Interviewer: The target is bacterial Immunity protein 26: MKRQRITEGAILEINIENEYFIYAQVLLKGLGYAFFDYKSKDKIKKLNDLLECKVLFIIAVYDDVVTKGVWKKIGKLPIRHDLLIQPMKFIQDPYDFNKCELYDPNTGEVTPATKGECTNLERAAVWEANHVEDRIKDYYLGRPNVWVERLKLK

The starting minibinder is: MDAQLFIRRLKSGRLLYIVRFEGEPKPKIFRTIDEARAFAAANPDRVELTPLEPLPSGSEEAEAEQ

This is the structural model for those sequences.
């Protein structure tokens, strides 16, 4: 089986416990993945349906999720205008919770920030595929996800 | 678990995977996520591989690039 290449705009099909499928898109420069609020027991037939979906979250995932075929590349879509620039992430010092920074996933820049500026942001982290799948499963079950809880602003 | 795990981005853009054990003077440093995964698997009582965060600016590990 050939390895999959990481391609901007690629659509990834993610099988959740053989119960349903969800979909993600590789963003510009391969610098992150958007996960769509689309859940179906059947494989998607019209990729364009994803263009109208809300985005659940945008995070970094280790590249081997694609290159080793953990998530199946099934096609490609243009990246929506609202996904061309990823939102800021926060970094918080593990010893001084008031020492915070903003991380720009688009540029890699880090700038000092107050805790207040971090309140509604995702923590900067690189995720494993199985942790992402657990996060998605917990979302659709309406329950907290252990990794999301651990990564909240302290 | 008595380890803290971090990612450090080098000036080249490459990532290092840093494991710091409580009470030990030197961290373990890996150049690939597969090495960090293998180390965690070999040390299940000490290391849990979680979503990994970037090191804060000014940390000693961030400055140990050389």
């Amino acid at each position: 089986m050939k390895r999959q290449r990481i391609t901007e705009g690629a659509i990834l099909e993610i099988n959740i416990e053989n119960e349903y499928f969800i979909y993600a898109q590789v963003l510009l420069k391969g610098l992150g993945y958007a996960f769509f609020d689309y859940k179906s027991k059947d494989k998607i037939k019209k990729l364009n349906d994803l263009l109208e979906c809300k985005v659940l979250f945008i995070i970094a995932v280790y590249d081997d999720v694609v290159t080793k075929g953990v998530w199946k590349k099934i096609g490609k879509l243009p990246i929506r205008h609202d996904l061309l620039i990823q939102p800021m992430k926060f970094i918080q010092d593990p010893y001084d919770f008031n020492k915070c920074e903003l991380y720009d996933p688009n540029t890699g820049e880090v700038t000092p920030a107050t805790k207040g500026e971090c309140t509604n942001l995702e923590r900067a982290a690189v995720w494993e595929a199985n942790h992402v799948e657990d996060r998605i499963k917990d979302y659709y079950l309406g329950r907290p996800n252990v990794w999301v809880e651990r990564l909240k602003l302290k | 678990m008595d380890a803290q795990l971090f990612i450090r981005r080098l000036k080249s853009g490459r990532l290092l995977y840093i494991v710091r054990f409580e009470g030990e003077p030197k961290p373990k440093i890996f150049r690939t996520i597969d090495e960090a995964r293998a180390f965690a698997a070999a040390n299940p009582d000490r290391v849990e591989l979680t979503p990994l965060e970037p090191l804060p600016s000014g940390s000693e590990e961030a400055e140990a690039e050389q």

Designer: All structures here are predicted, and each effect on binding is computed from the modelled interface rather than measured.

Interviewer: What does R37->Q do?

Designer: It is computed to be strongly unfavorable. R37, on the binder's first helix, forms salt bridges with the target's D64 and E128. Glutamine is shorter and uncharged, and the variant has no reliable docked position. That acidic pair probably needs a positive partner.

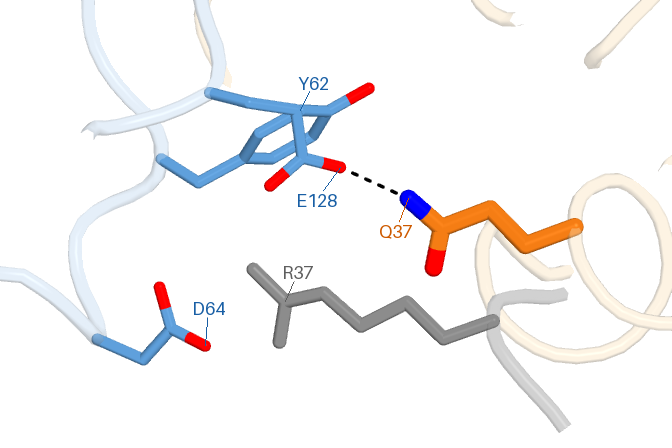
R37->Q near target Y62, D64 and E128, with the old side chain gray, the new one orange and target residues blue. These views use one predicted model apiece and draw its polar contacts as dashes; only those that persist from model to model count as bonds in the text.

Interviewer: And E53->L, in the binder's long loop?

Designer: That comes out neutral. The glutamate pairs with target R123 and touches L151, whereas leucine rests against R123 and A125. Binder Q4 also loses its hydrogen bond to target Y95. Nonpolar contact may make up for the missing salt bridge, but the starting design remains the template.

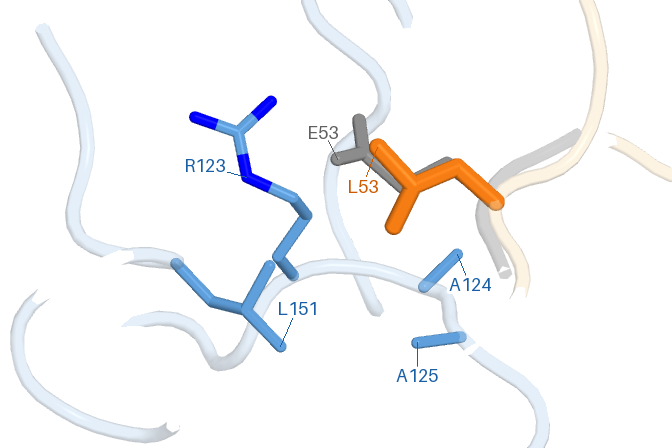
E53->L beside target R123, A124, A125 and L151.

Interviewer: What about E48->F, earlier in that loop?

Designer: The swap is computed to be unfavorable. E48 lies against target W147 and forms a salt bridge with R150. A ring might seem to suit both neighbors, yet the binder's placement becomes uncertain, which suggests the negative charge matters.

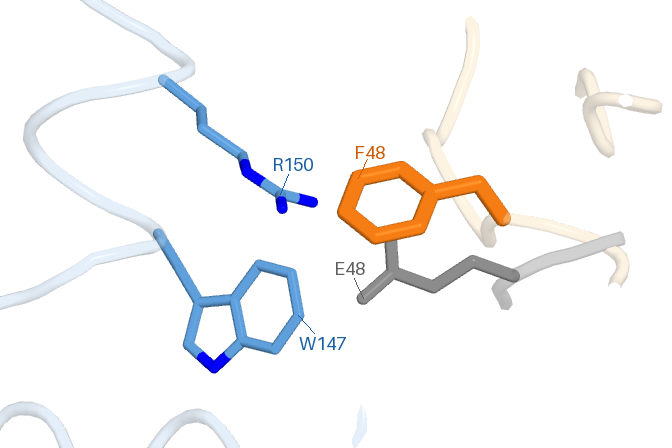
E48->F overlaid on the template's pose, with target W147 and R150.

Interviewer: How does Y17->Q fare?

Designer: There is no clear computed change. Y17, on the binder's second strand, leans on target Y62, which glutamine only grazes. The aromatic contact seems dispensable, and the template stays as it is.

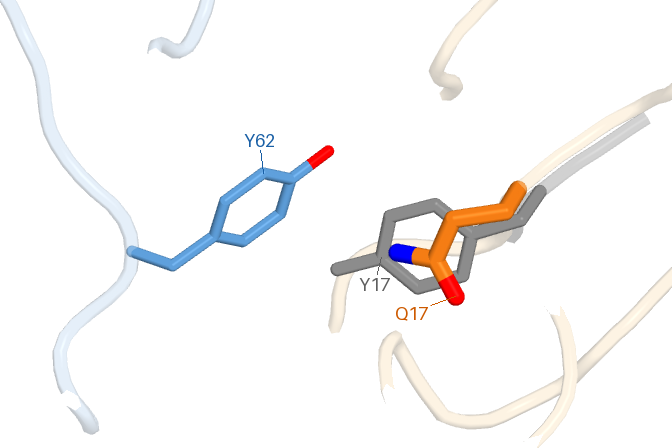
Y17->Q next to target Y62.

Interviewer: What happens with M1->V?

Designer: It is computed to be favorable, and this variant becomes the template. Neither residue at the binder's N-terminus keeps a steady contact with the target, so the contacts don't explain the gain.

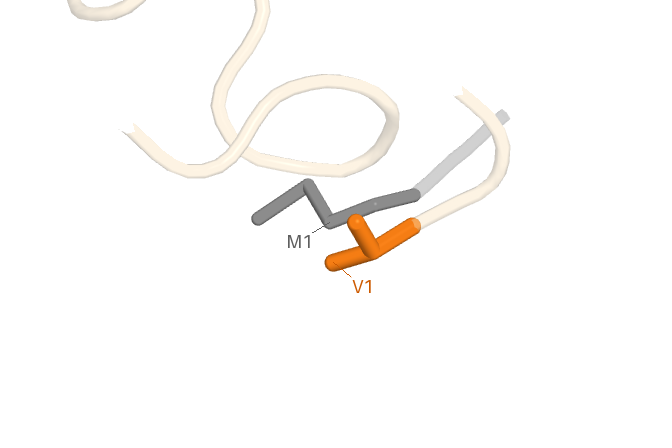
M1->V, with no target residue near enough to draw.

Interviewer: And P56->A?

Designer: The prediction is unfavorable, so proline stays. In the current template this loop residue sits against target I91, while alanine touches D93 instead. Giving up a nonpolar contact and proline's rigidity may account for the cost.

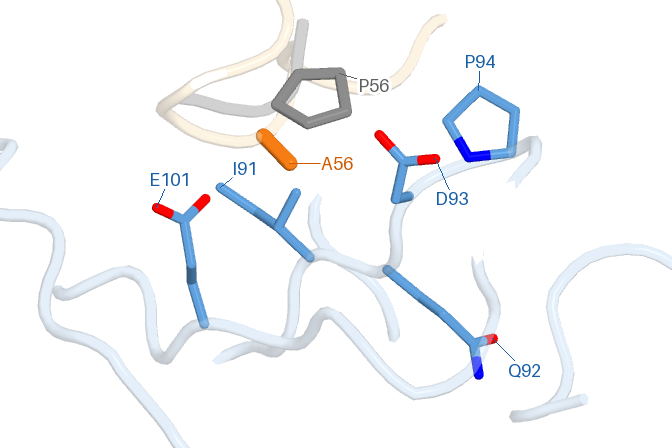
P56->A among target I91, Q92, D93, P94 and E101.

Interviewer: What about R20->W + P56->W + S57->G?

Designer: Together they are computed to be very unfavorable, leaving no dependable pose. In the template, R20 on the second strand touches target Y95, P56 touches I91, and S57 hydrogen-bonds to E101 through backbone and side chain. Glycine removes that hydroxyl and the tryptophans add bulk, but I can't separate their effects.

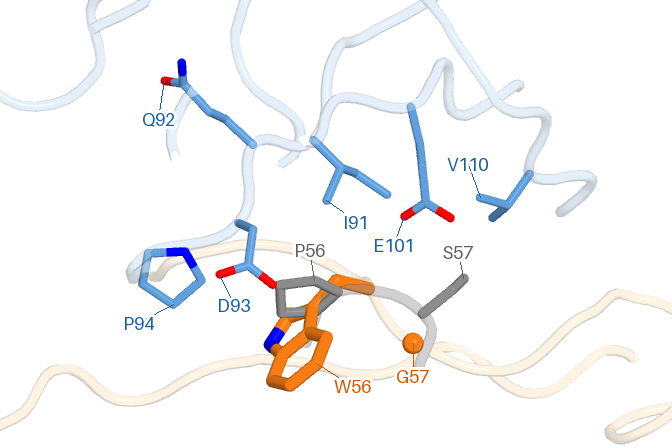
P56->W and S57->G near target I91, D93, P94 and E101.

Interviewer: How about R9->K + R20->Y + L49->V?

Designer: This variant is computed to be strongly unfavorable, and its docking is unresolved. R9, on the first strand, has no stable target contact in the template, while R20 meets target Y95 and loop residue L49 meets E128. Valine's shorter, branched side chain could disturb the loop, though either arginine swap might be responsible.

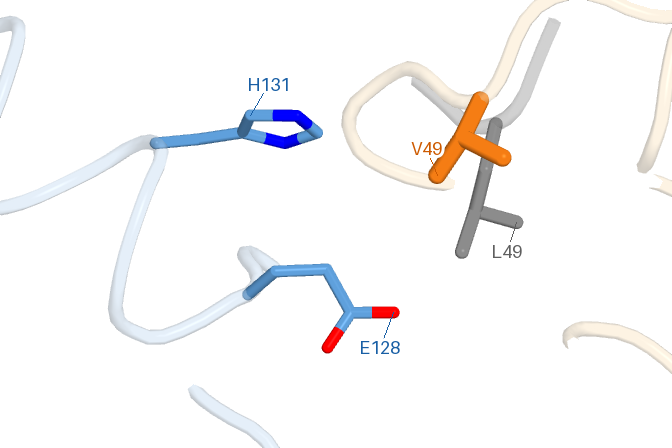
L49->V beside target E128 and H131.

Interviewer: And R9->E + D34->E + T50->N?

Designer: The computed effect is heavily unfavorable, with no trustworthy placement. Binder D34, on the first helix, pairs with target K68 close to the like-charged D64, and T50 in the loop lies on W147. Lengthening the acid, losing threonine's methyl group or reversing the charge at position 9 could each contribute.

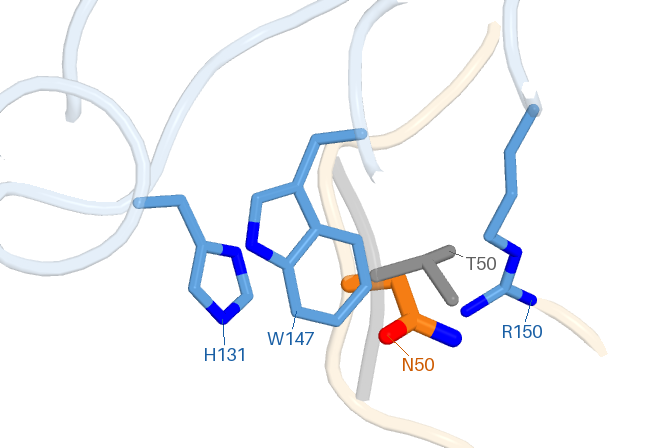
T50->N near target H131, W147 and R150.

Interviewer: What does R37->D + L52->K + E53->L give?

Designer: A strongly unfavorable prediction, without a settled complex. Aspartate would face the target's acidic D64 and E128, making repulsion a likely cause. E53->L is neutral alone. Binder L52 hydrogen-bonds to target V126 backbone to backbone, which lysine could in principle preserve, but its effect isn't isolated.

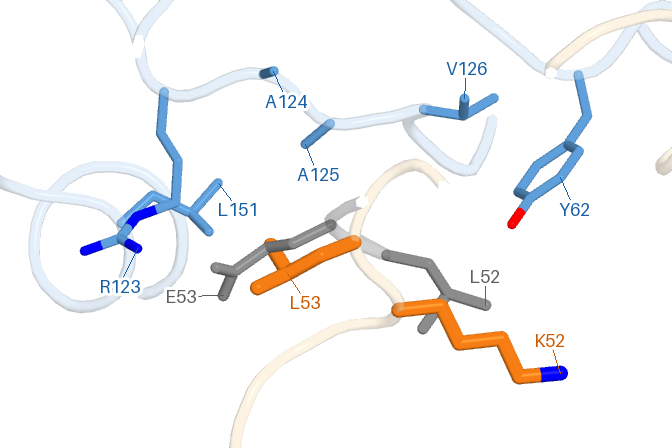
L52->K and E53->L near target Y62, R123, V126 and L151.

Interviewer: And E48->R + L49->V + L52->K?

Designer: These are computed to be very unfavorable, and the pose becomes unreliable. Arginine would put a positive charge beside target R150, where glutamate forms a salt bridge. That fits the earlier E48->F result, although the loop residues meeting target E128 and V126 change too.

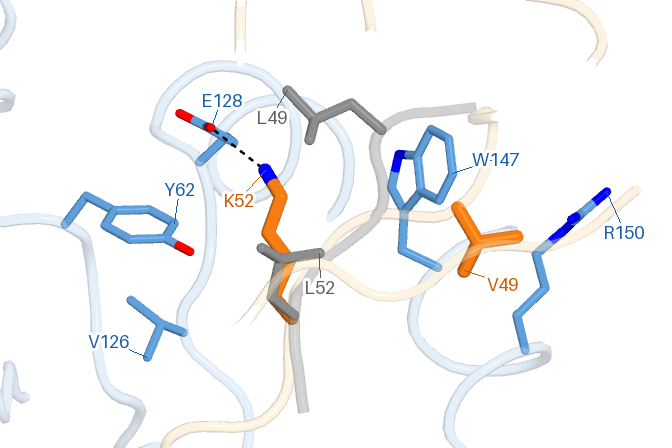
L49->V and L52->K near target V126, E128, W147 and R150.

Interviewer: What comes of Q4->R + D34->M + P51->Y?

Designer: The combination is computed to be sharply unfavorable, with no credible docking. Binder P51 nestles among target W127, W147 and L151, where tyrosine may be too large. Methionine also removes the charge that pairs with target K68, while Q4, on the first strand, only brushes P94. No single swap can be blamed.

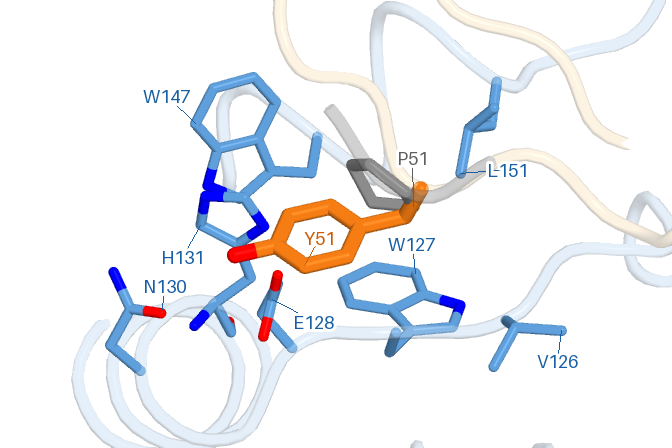
P51->Y overlaid on the template's pose, with target W127, H131, W147 and L151.

Interviewer: How does I7->M + E48->L + E53->D do?

Designer: It is strongly unfavorable in the prediction, which finds no firm placement. I7, on the binder's first strand, rests on target V126, and methionine is more flexible. Leucine cannot pair with target R150, and aspartate has less reach toward R123. I suspect the lost charge at position 48, but the swaps are confounded.

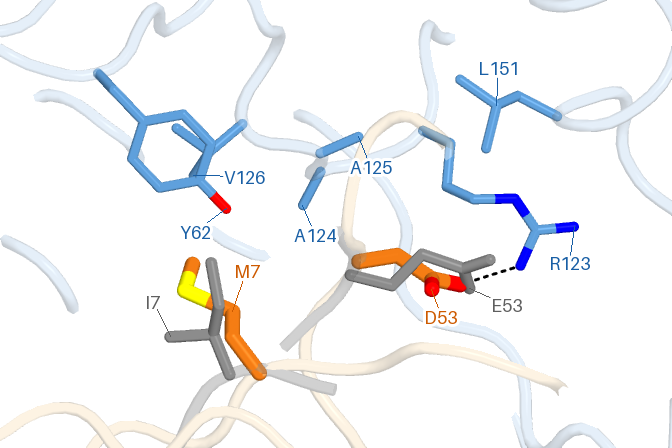
I7->M and E53->D near target R123, A125, V126 and L151.

Interviewer: What about P54->F + P56->A + E60->A?

Designer: This variant is computed to be strongly favorable and becomes the template. In the loop, P54 touches target I91 and A124. Phenylalanine keeps those, reaches Y103 and V126, and adds a backbone hydrogen bond with A124, using an amide hydrogen that proline lacks. Binder P51 gains contact with target H131, while E53 loses L151.

A56 trades target I91 for D93, and position 60, on the second helix, has no lasting contact either way. Since P56->A is unfavorable alone, F54 filling a nonpolar patch is the likeliest explanation, though no variant tests it separately.

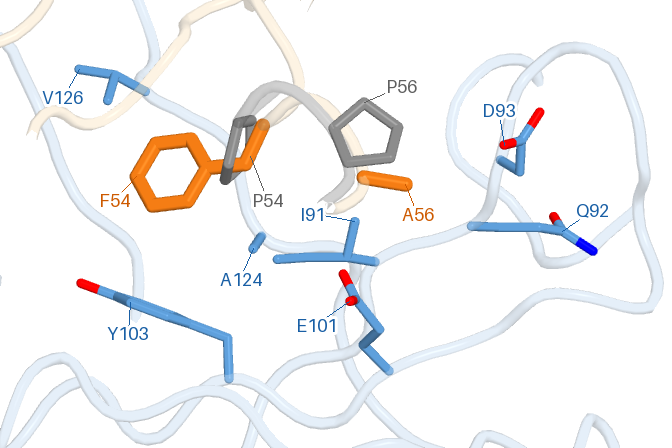
P54->F and P56->A with target I91, D93, Y103, A124 and V126.

Interviewer: And I7->F?

Designer: That swap is computed to be strongly unfavorable. The ring keeps target V126 and adds A125, while binder D34 gains a salt bridge with K68 and E53 regains L151. However, binder F54 loses V126. The larger residue may crowd F54 out of its best fit, so more contacts need not help.

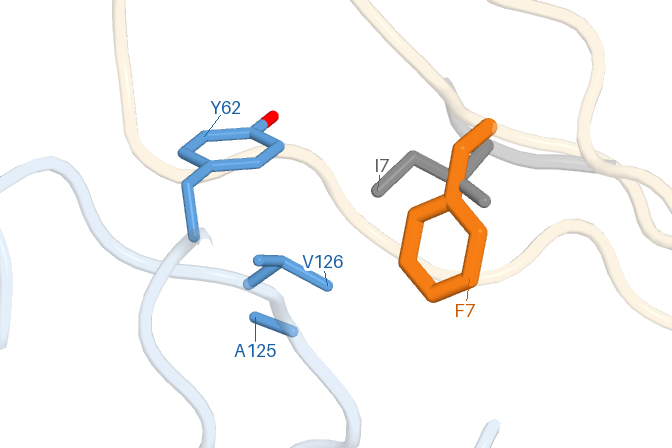
I7->F beside target Y62, A125 and V126.

Interviewer: What does Q4->F + R20->V + L52->W do?

Designer: The set is computed to be unfavorable. F4 loses glutamine's faint contact with target P94 and Y95, V20 skims Y95 as arginine does, and W52 keeps the backbone bond to V126. Binder D34 even gains a salt bridge with target K68. These contacts offer no clear reason for the decline.

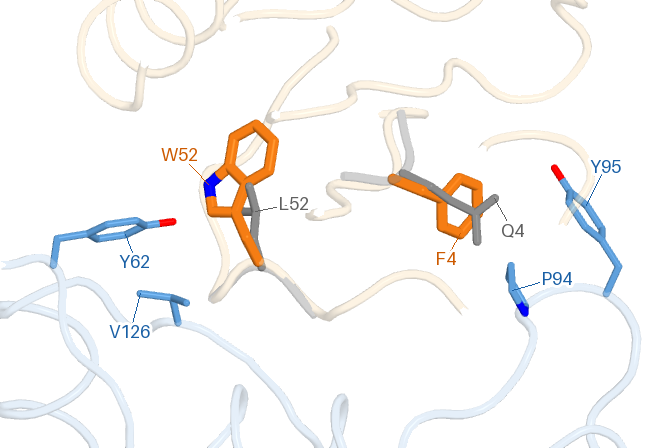
Q4->F and L52->W near target Y62, P94, Y95 and V126.

Interviewer: And I7->F + R37->M + E48->K?

Designer: The computed result is severely unfavorable, with no convincing pose. Methionine cannot form salt bridges with target D64 and E128, lysine would face the positive R150, and I7->F is already costly alone. All three may contribute.

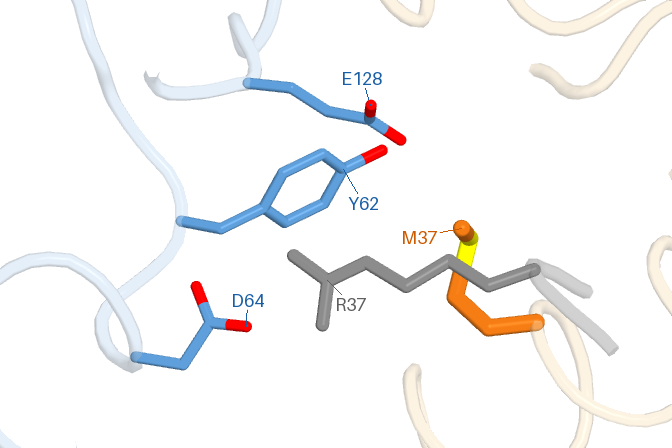
R37->M near target Y62, D64 and E128.

Interviewer: Which design is best overall?

Designer: The one carrying M1->V + P54->F + P56->A + E60->A, which has a confidently modelled interface and is predicted to be far more favorable than the start: VDAQLFIRRLKSGRLLYIVRFEGEPKPKIFRTIDEARAFAAANPDRVELTPLEFLASGSAEAEAEQ

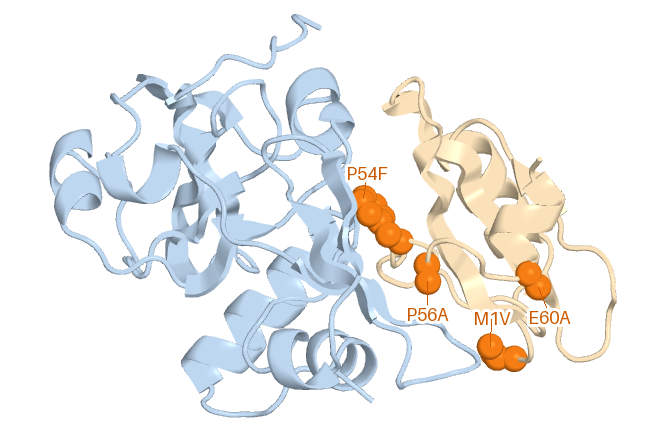
The final complex, with the target pale blue, the binder pale orange and side chains that differ from the start as orange spheres.

Interviewer: What does this target want from a binder?

Designer: The predictions favor arginine at binder position 37, facing target D64 and E128, and glutamate at 48, against W147 and R150. Every variant that removes or reverses either charge fares worse.

They also favor a closely fitted loop. The best design has a compact P51 among target W127, H131, W147 and L151, backbone hydrogen bonds from positions 52 and 54 to V126 and A124, and S57 bonded to E101. An aromatic F54 covers target I91, Y103 and V126. Support for these loop features comes only from contacts and combined swaps.

At binder position 7, the predictions favor isoleucine over a bulky ring that may compete with F54. Alanine at 56 is costly on its own, so its presence in the best design doesn't recommend it. Positions 17 and 53 look more forgiving, tolerating glutamine and leucine respectively.